A binder at this site on adenosylcobinamide kinase from Bacillaceae had to cover aromatic and aliphatic side chains presented by helices while also accommodating the charged and polar groups of the surrounding loops. A series of nanobody (VHH) candidates was ranked against this mixed surface. The interfaces were predicted structures, and every change in binding was estimated by a computational model rather than measured.

Target sequence: MARIIFISGGVRSGKSRLAEKLAIDRAYYHGKHLHYIATAQPSDKEMMLRIQHHQKQRQESGKKWMTWEQPRKVHQLATHFSSNDIILLDCLTTLLNNEFFYENRWSDYEFQQQIYANLVQGIKELSSKVDTLILVSNEIFHDVISDEPLVLVYGKMLGRLHQKIVKLADEAYLVDAGCLIQMKGGEEYERLNGRWNRL

Starting nanobody: QLQLVESGGGLVQPGGSLRLSCEASGFIDGIIFTYWYRQAPGKQRELVAFITSNGKINYADSVKGRFTISRDNAKNTVYLQMNSLRPEDTAIYYCVTLQHIETGMAHYWGKGTPVTVSS

Residues are numbered sequentially along each chain, not by an antibody scheme. Each candidate was compared with the parent sequence, meaning the best design up to that point.

With His107Leu in CDR3, the nanobody was predicted to bind more tightly. The histidine had rested against target Val144 in a loop, whereas the leucine lay against Val151 on a target helix. An aliphatic side chain probably suited these valines better than a polar imidazole did. Leu107 was carried forward.

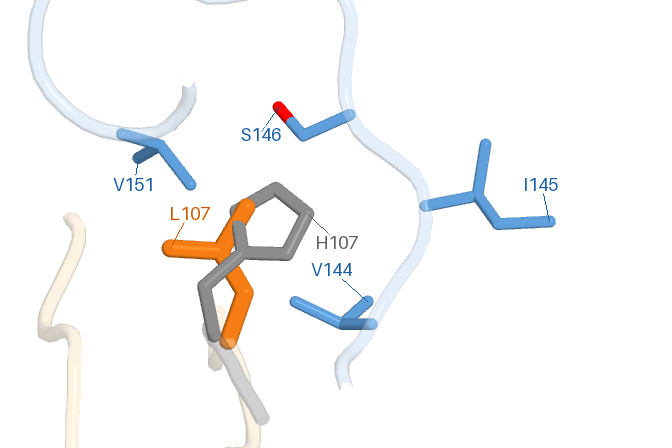
His107Leu is shown with the old side chain in gray, the new one in orange, and target Val144, Ile145, Ser146 and Val151 in blue. These views use one predicted model apiece and draw its polar contacts as dashes; the text goes by what most predictions agree on, which may be fewer bonds.

The CDR1 substitution Tyr35Asn also gave tighter predicted binding and entered the parent sequence. The tyrosine had leaned on target Val151, while the smaller asparagine only grazed target Leu150. The contacts did not explain why giving up this packing helped.

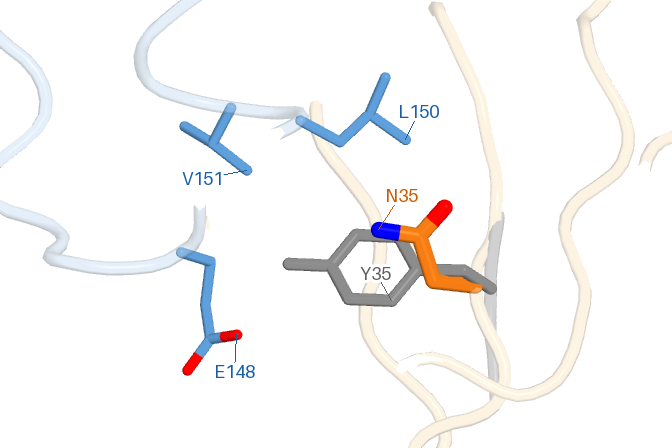
Tyr35Asn is shown beside target Glu148, Leu150 and Val151.

A candidate combining Phe27Gln, Ser53Thr and His100Trp was predicted to bind more weakly and was set aside. In CDR1, Phe27 had covered target Val11 and Arg12, but glutamine scarcely reached the arginine. Position 53 in CDR2 stayed at the fringe of the interface. In CDR3, Trp100 kept the histidine's contacts with target Thr93 and Asn138 and added Val11, Ile140 and Leu158. Losing the phenyl ring may have outweighed that extra contact, or the indole may have been too bulky; the candidate could not separate these effects.

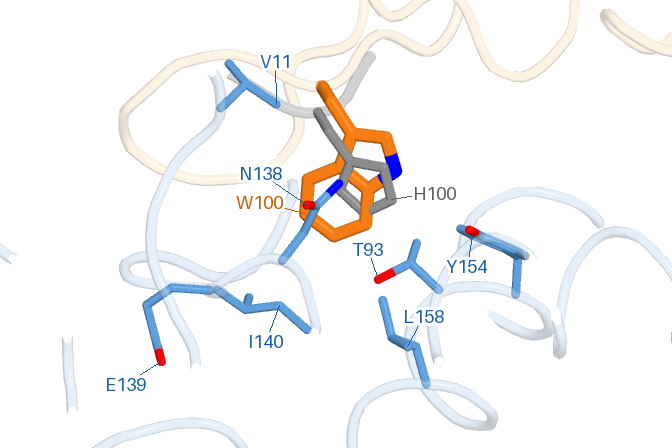
His100Trp is shown among target Val11, Thr93, Asn138, Ile140 and Leu158.

Phe33Ile, in CDR1, weakened predicted binding, so the phenylalanine stayed. Its ring had spanned target Phe101, Leu150, Val151 and Tyr154, a hydrophobic patch formed by helices. Isoleucine held on to Phe101 and Leu150 of that patch but lost the others, suggesting that the position needed the breadth of a ring as well as nonpolar character.

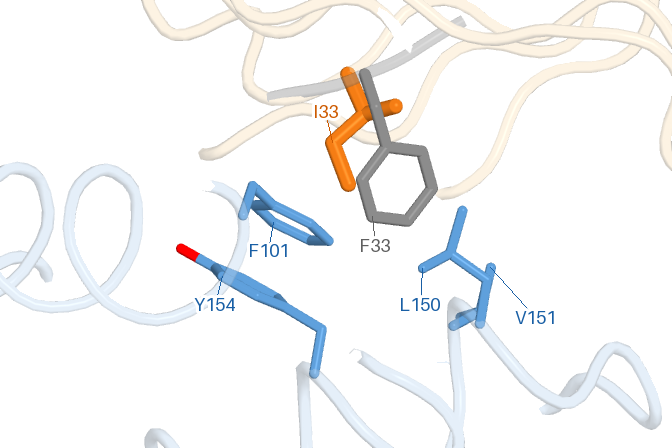
Phe33Ile is shown against target Phe101, Leu150, Val151 and Tyr154.

The Leu107Tyr candidate was predicted to bind more weakly than the parent sequence. In the parent's model, this CDR3 leucine touched both Val144 and Val151 of the target. Tyrosine kept target Val151 but exchanged Val144 for Ser146 and Glu148. Trading a nonpolar partner for polar ones was plausibly a poor bargain, and Leu107 was retained.

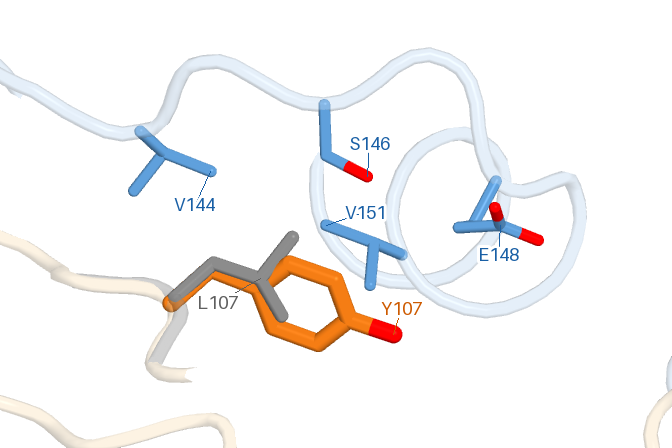
Leu107Tyr is shown with target Val144, Ser146, Glu148 and Val151.

With Phe33Arg, the nanobody was predicted to bind far more weakly, and the substitution was dropped. The candidate could not be placed reliably on the target, so the arginine's contacts were unknown. A charged group would presumably have been costly to bury in the hydrophobic patch that the phenylalanine had covered.

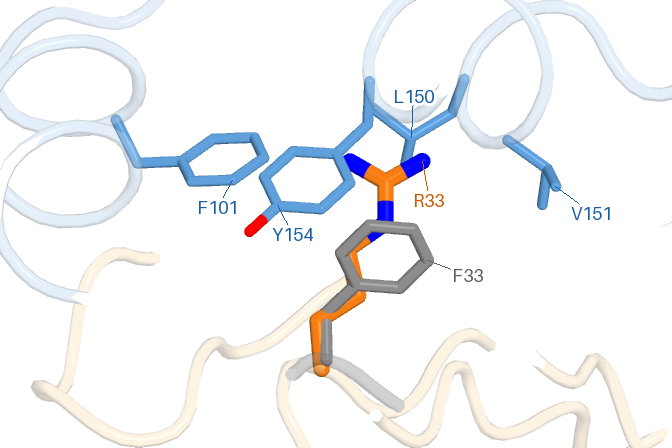
Phe33Arg is laid onto the parent's pose, beside target Phe101, Leu150, Val151 and Tyr154.

His100Thr in CDR3 likewise made predicted binding much weaker. The histidine had fitted against target Thr93 and Asn138, and the shorter threonine reached only Asn138. Elsewhere, binder Lys56 lost contact with target Tyr102, and new hydrogen bonds from binder Tyr37 and Ser53 to target Glu148 and Asn97 did not compensate. The imidazole's size and shape seemed to matter here, and His100 remained.

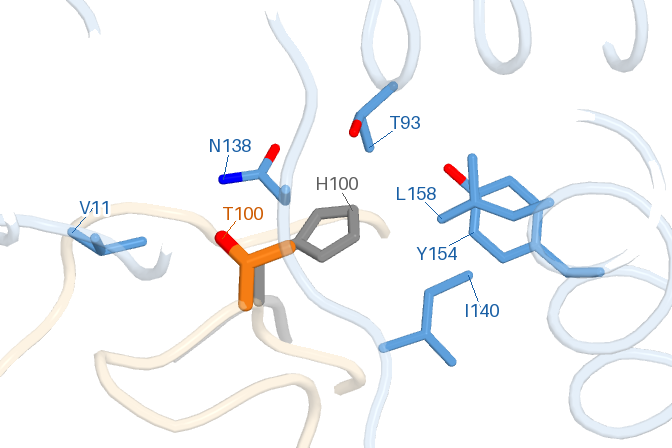
His100Thr is shown among target Val11, Thr93, Asn138, Ile140 and Tyr154.

Together, Phe50Tyr, Thr52Ile and Leu98Thr produced a candidate that was predicted to bind more weakly. In CDR2, Tyr50 formed hydrogen bonds with target Asn104 and Trp106 but lost the phenylalanine's contact with target Phe101, which position 52 continued to touch. In CDR3, Leu98 had met target Val144, Val151 and Tyr154, whereas threonine met only Val151. The lost nonpolar contact may have been worth more than the new hydrogen bonds, although no single substitution could be blamed. None was kept.

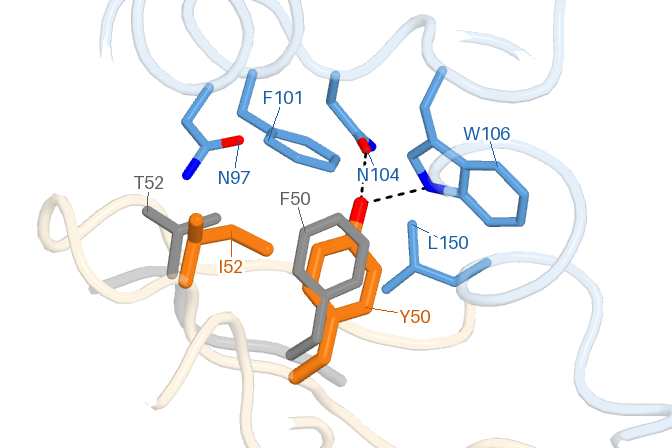
Phe50Tyr and Thr52Ile are shown with target Asn97, Phe101, Asn104, Trp106 and Leu150.

A candidate combining Asp29Glu, Ile101Gln and Thr103Arg was predicted to bind more tightly and became the parent sequence. In CDR1, the longer Glu29 preserved the salt bridge to target Arg12 and also lay against that residue and Val11. In CDR3, position 101 kept its main-chain hydrogen bond to target Val11. Thr103 had made a backbone hydrogen bond with target His142, while Arg103 rested against that histidine and formed a salt bridge with target Asp176. Binder Gly104 also gained a backbone hydrogen bond to target Glu139. Longer side chains reaching complementary charges offered a plausible explanation, but the gain belonged to the set as a whole.

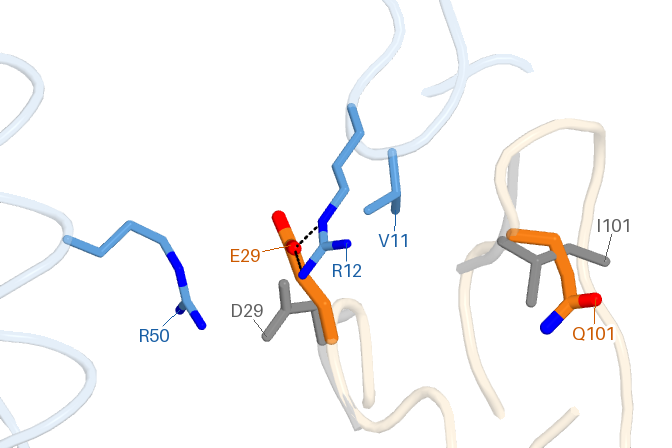
Asp29Glu and Ile101Gln are shown near target Val11, Arg12 and Arg50.

The reversal Gln101Ile left predicted binding about the same, and the parent sequence kept glutamine. Either residue bonded to target Val11 through the backbone, which needs no particular side chain. This suggested that position 101 had contributed little to the preceding gain.

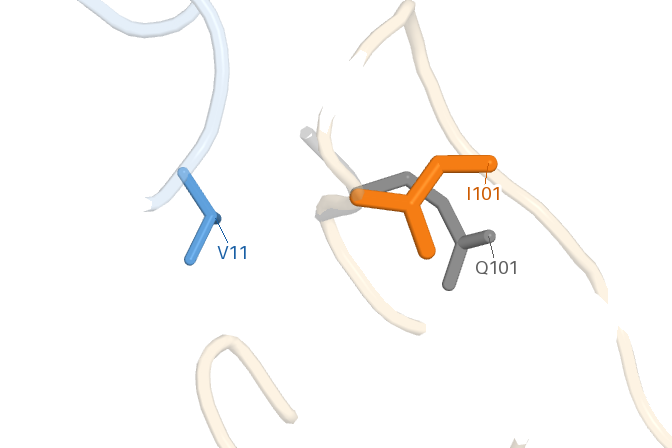
Gln101Ile is shown next to target Val11.

Arg103Trp gave a nanobody that was predicted to bind more weakly. The tryptophan lay against target Phe141 and Asp176, but the arginine's contact with target His142 and its salt bridge to Asp176 were gone. Binder Glu29 also lost its packing against target Arg12. A neutral indole was probably a poorer partner for the aspartate than a positive guanidinium group, and Arg103 stayed.

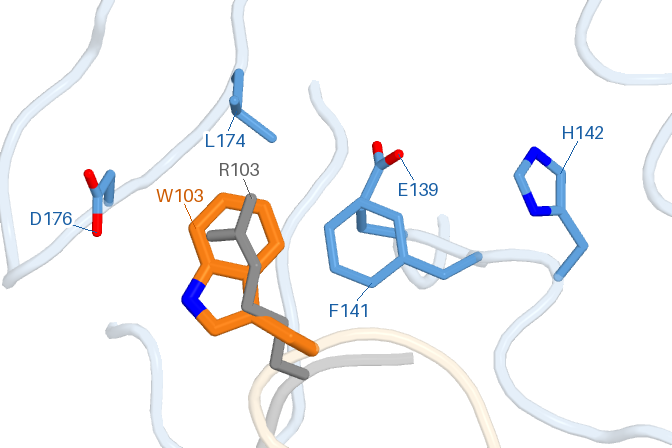
Arg103Trp is shown with target Glu139, Phe141, His142, Leu174 and Asp176.

When Phe33Ile was made in the updated parent sequence, the candidate was again predicted to bind more weakly and was not kept. As before, isoleucine reached target Phe101 and Leu150 but missed Val151 and Tyr154. This time the binder's framework Leu47 also lost touch with target Trp106 and Leu150. The substitutions gained elsewhere had apparently not made the ring dispensable.

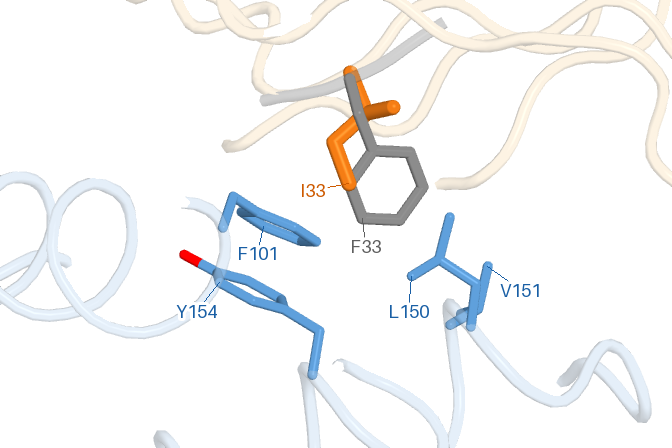
Phe33Ile is shown beside target Phe101, Leu150, Val151 and Tyr154.

The Phe33Asn candidate was predicted to bind far more weakly, leaving the parent sequence unchanged. Of the target's hydrophobic patch, asparagine contacted only Phe101, and the salt bridge between binder Arg45 and target Asp147 also disappeared. The variants at position 33 fitted a simple reading: a smaller hydrocarbon replaced part of the ring's contribution, and a polar or charged group much less.

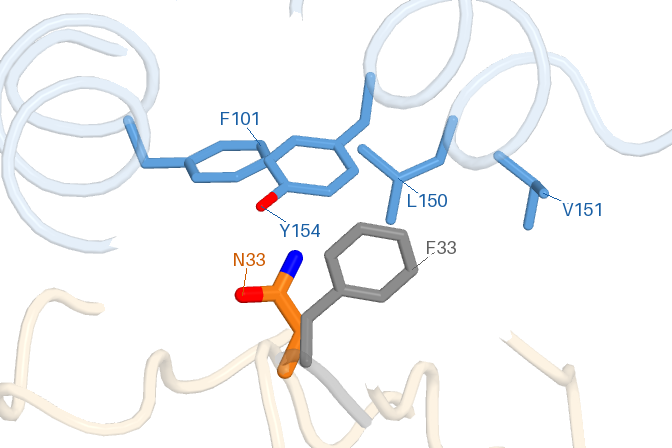
Phe33Asn is shown against target Phe101, Leu150, Val151 and Tyr154.

Thr52Val in CDR2 tightened predicted binding and was carried forward. Both residues sat against target Phe101, with no change in the contacts. Valine has nearly the shape of threonine, with a methyl in place of the hydroxyl, so it probably offered the aromatic ring a better nonpolar surface without a polar group to strip of water. Isoleucine had appeared here only alongside other substitutions, so its own effect remained unknown.

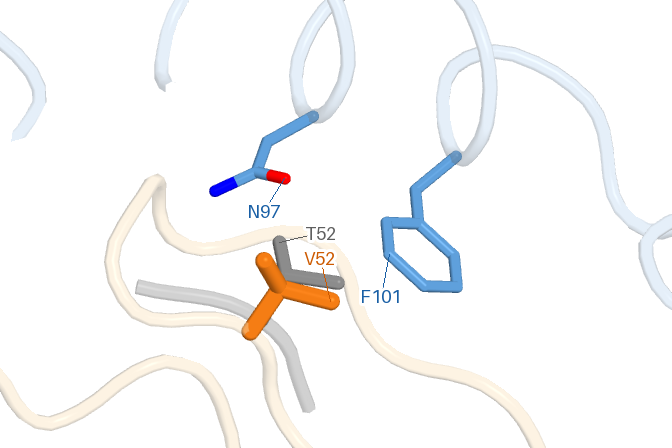
Thr52Val is shown with target Asn97 and Phe101.

With Gln101Met, the nanobody was predicted to bind about as tightly as before, and Gln101 was retained. The main-chain hydrogen bond to target Val11 persisted, consistent with this CDR3 position acting mostly through its backbone.

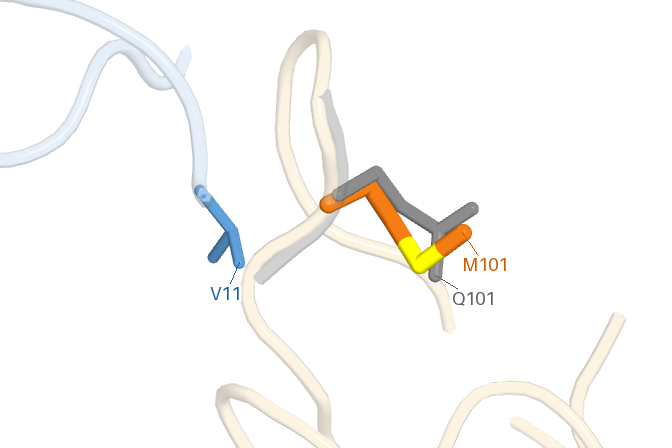
Gln101Met is shown next to target Val11.

The combination of Asn35Tyr, Asn54Ser and Arg103Thr was predicted to bind far more weakly and was set aside. Tyr35 regained its contact with target Val151. In CDR2, Asn54 had formed a hydrogen bond with target Asn98, but the shorter serine only brushed that residue, Gln41 and Ser43. Thr103 lost the arginine's contact with target Phe141 and the salt bridge to Asp176, and merely skimmed Glu139 and His142. The lost polar interactions and the return of the previously disfavored tyrosine could all have contributed, in unknown shares.

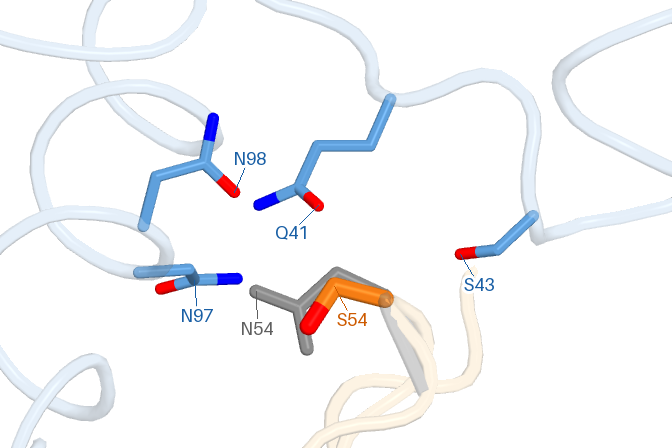
Asn54Ser is shown among target Gln41, Ser43, Asn97 and Asn98.

The best design overall was the Thr52Val candidate, which also carried Asp29Glu, Tyr35Asn, Ile101Gln, Thr103Arg and His107Leu. It was predicted to bind far more tightly than the starting nanobody, and its interface was modelled with confidence.

Final nanobody: QLQLVESGGGLVQPGGSLRLSCEASGFIEGIIFTNWYRQAPGKQRELVAFIVSNGKINYADSVKGRFTISRDNAKNTVYLQMNSLRPEDTAIYYCVTLQHQERGMALYWGKGTPVTVSS

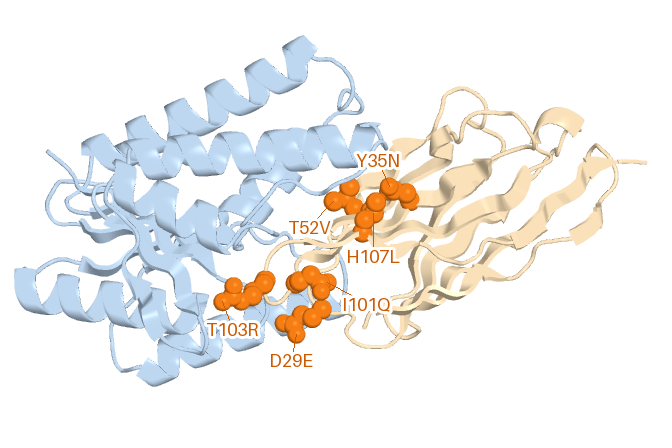
The final complex is shown with the target in pale blue, the binder in pale orange, and side chains that differ from the start as orange spheres.

For this target, the predictions favored a nonpolar center over the helical patch of Phe101, Leu150, Val151 and Tyr154. On the binder, that meant a broad phenyl ring at position 33 and aliphatic side chains at 52 and 107, specifically valine and leucine. Binder Phe50 and Leu98 covered the same patch and Phe27 covered target Val11 and Arg12, although these were varied only in combinations. Histidine was strongly preferred to threonine at binder position 100, and asparagine was preferred to tyrosine at 35.

Around that center, the predictions favored complementary polar groups, most clearly binder Arg103 opposite target Asp176. Binder Glu29 opposite target Arg12 and binder Asn54 opposite target Asn98 had support only from combined substitutions. Binder position 101 accepted glutamine, isoleucine or methionine alike. The changes to avoid, by these predictions, were a smaller and especially a polar or charged residue at 33, threonine at 100, tyrosine at 107, and a neutral aromatic in place of the positive charge at 103.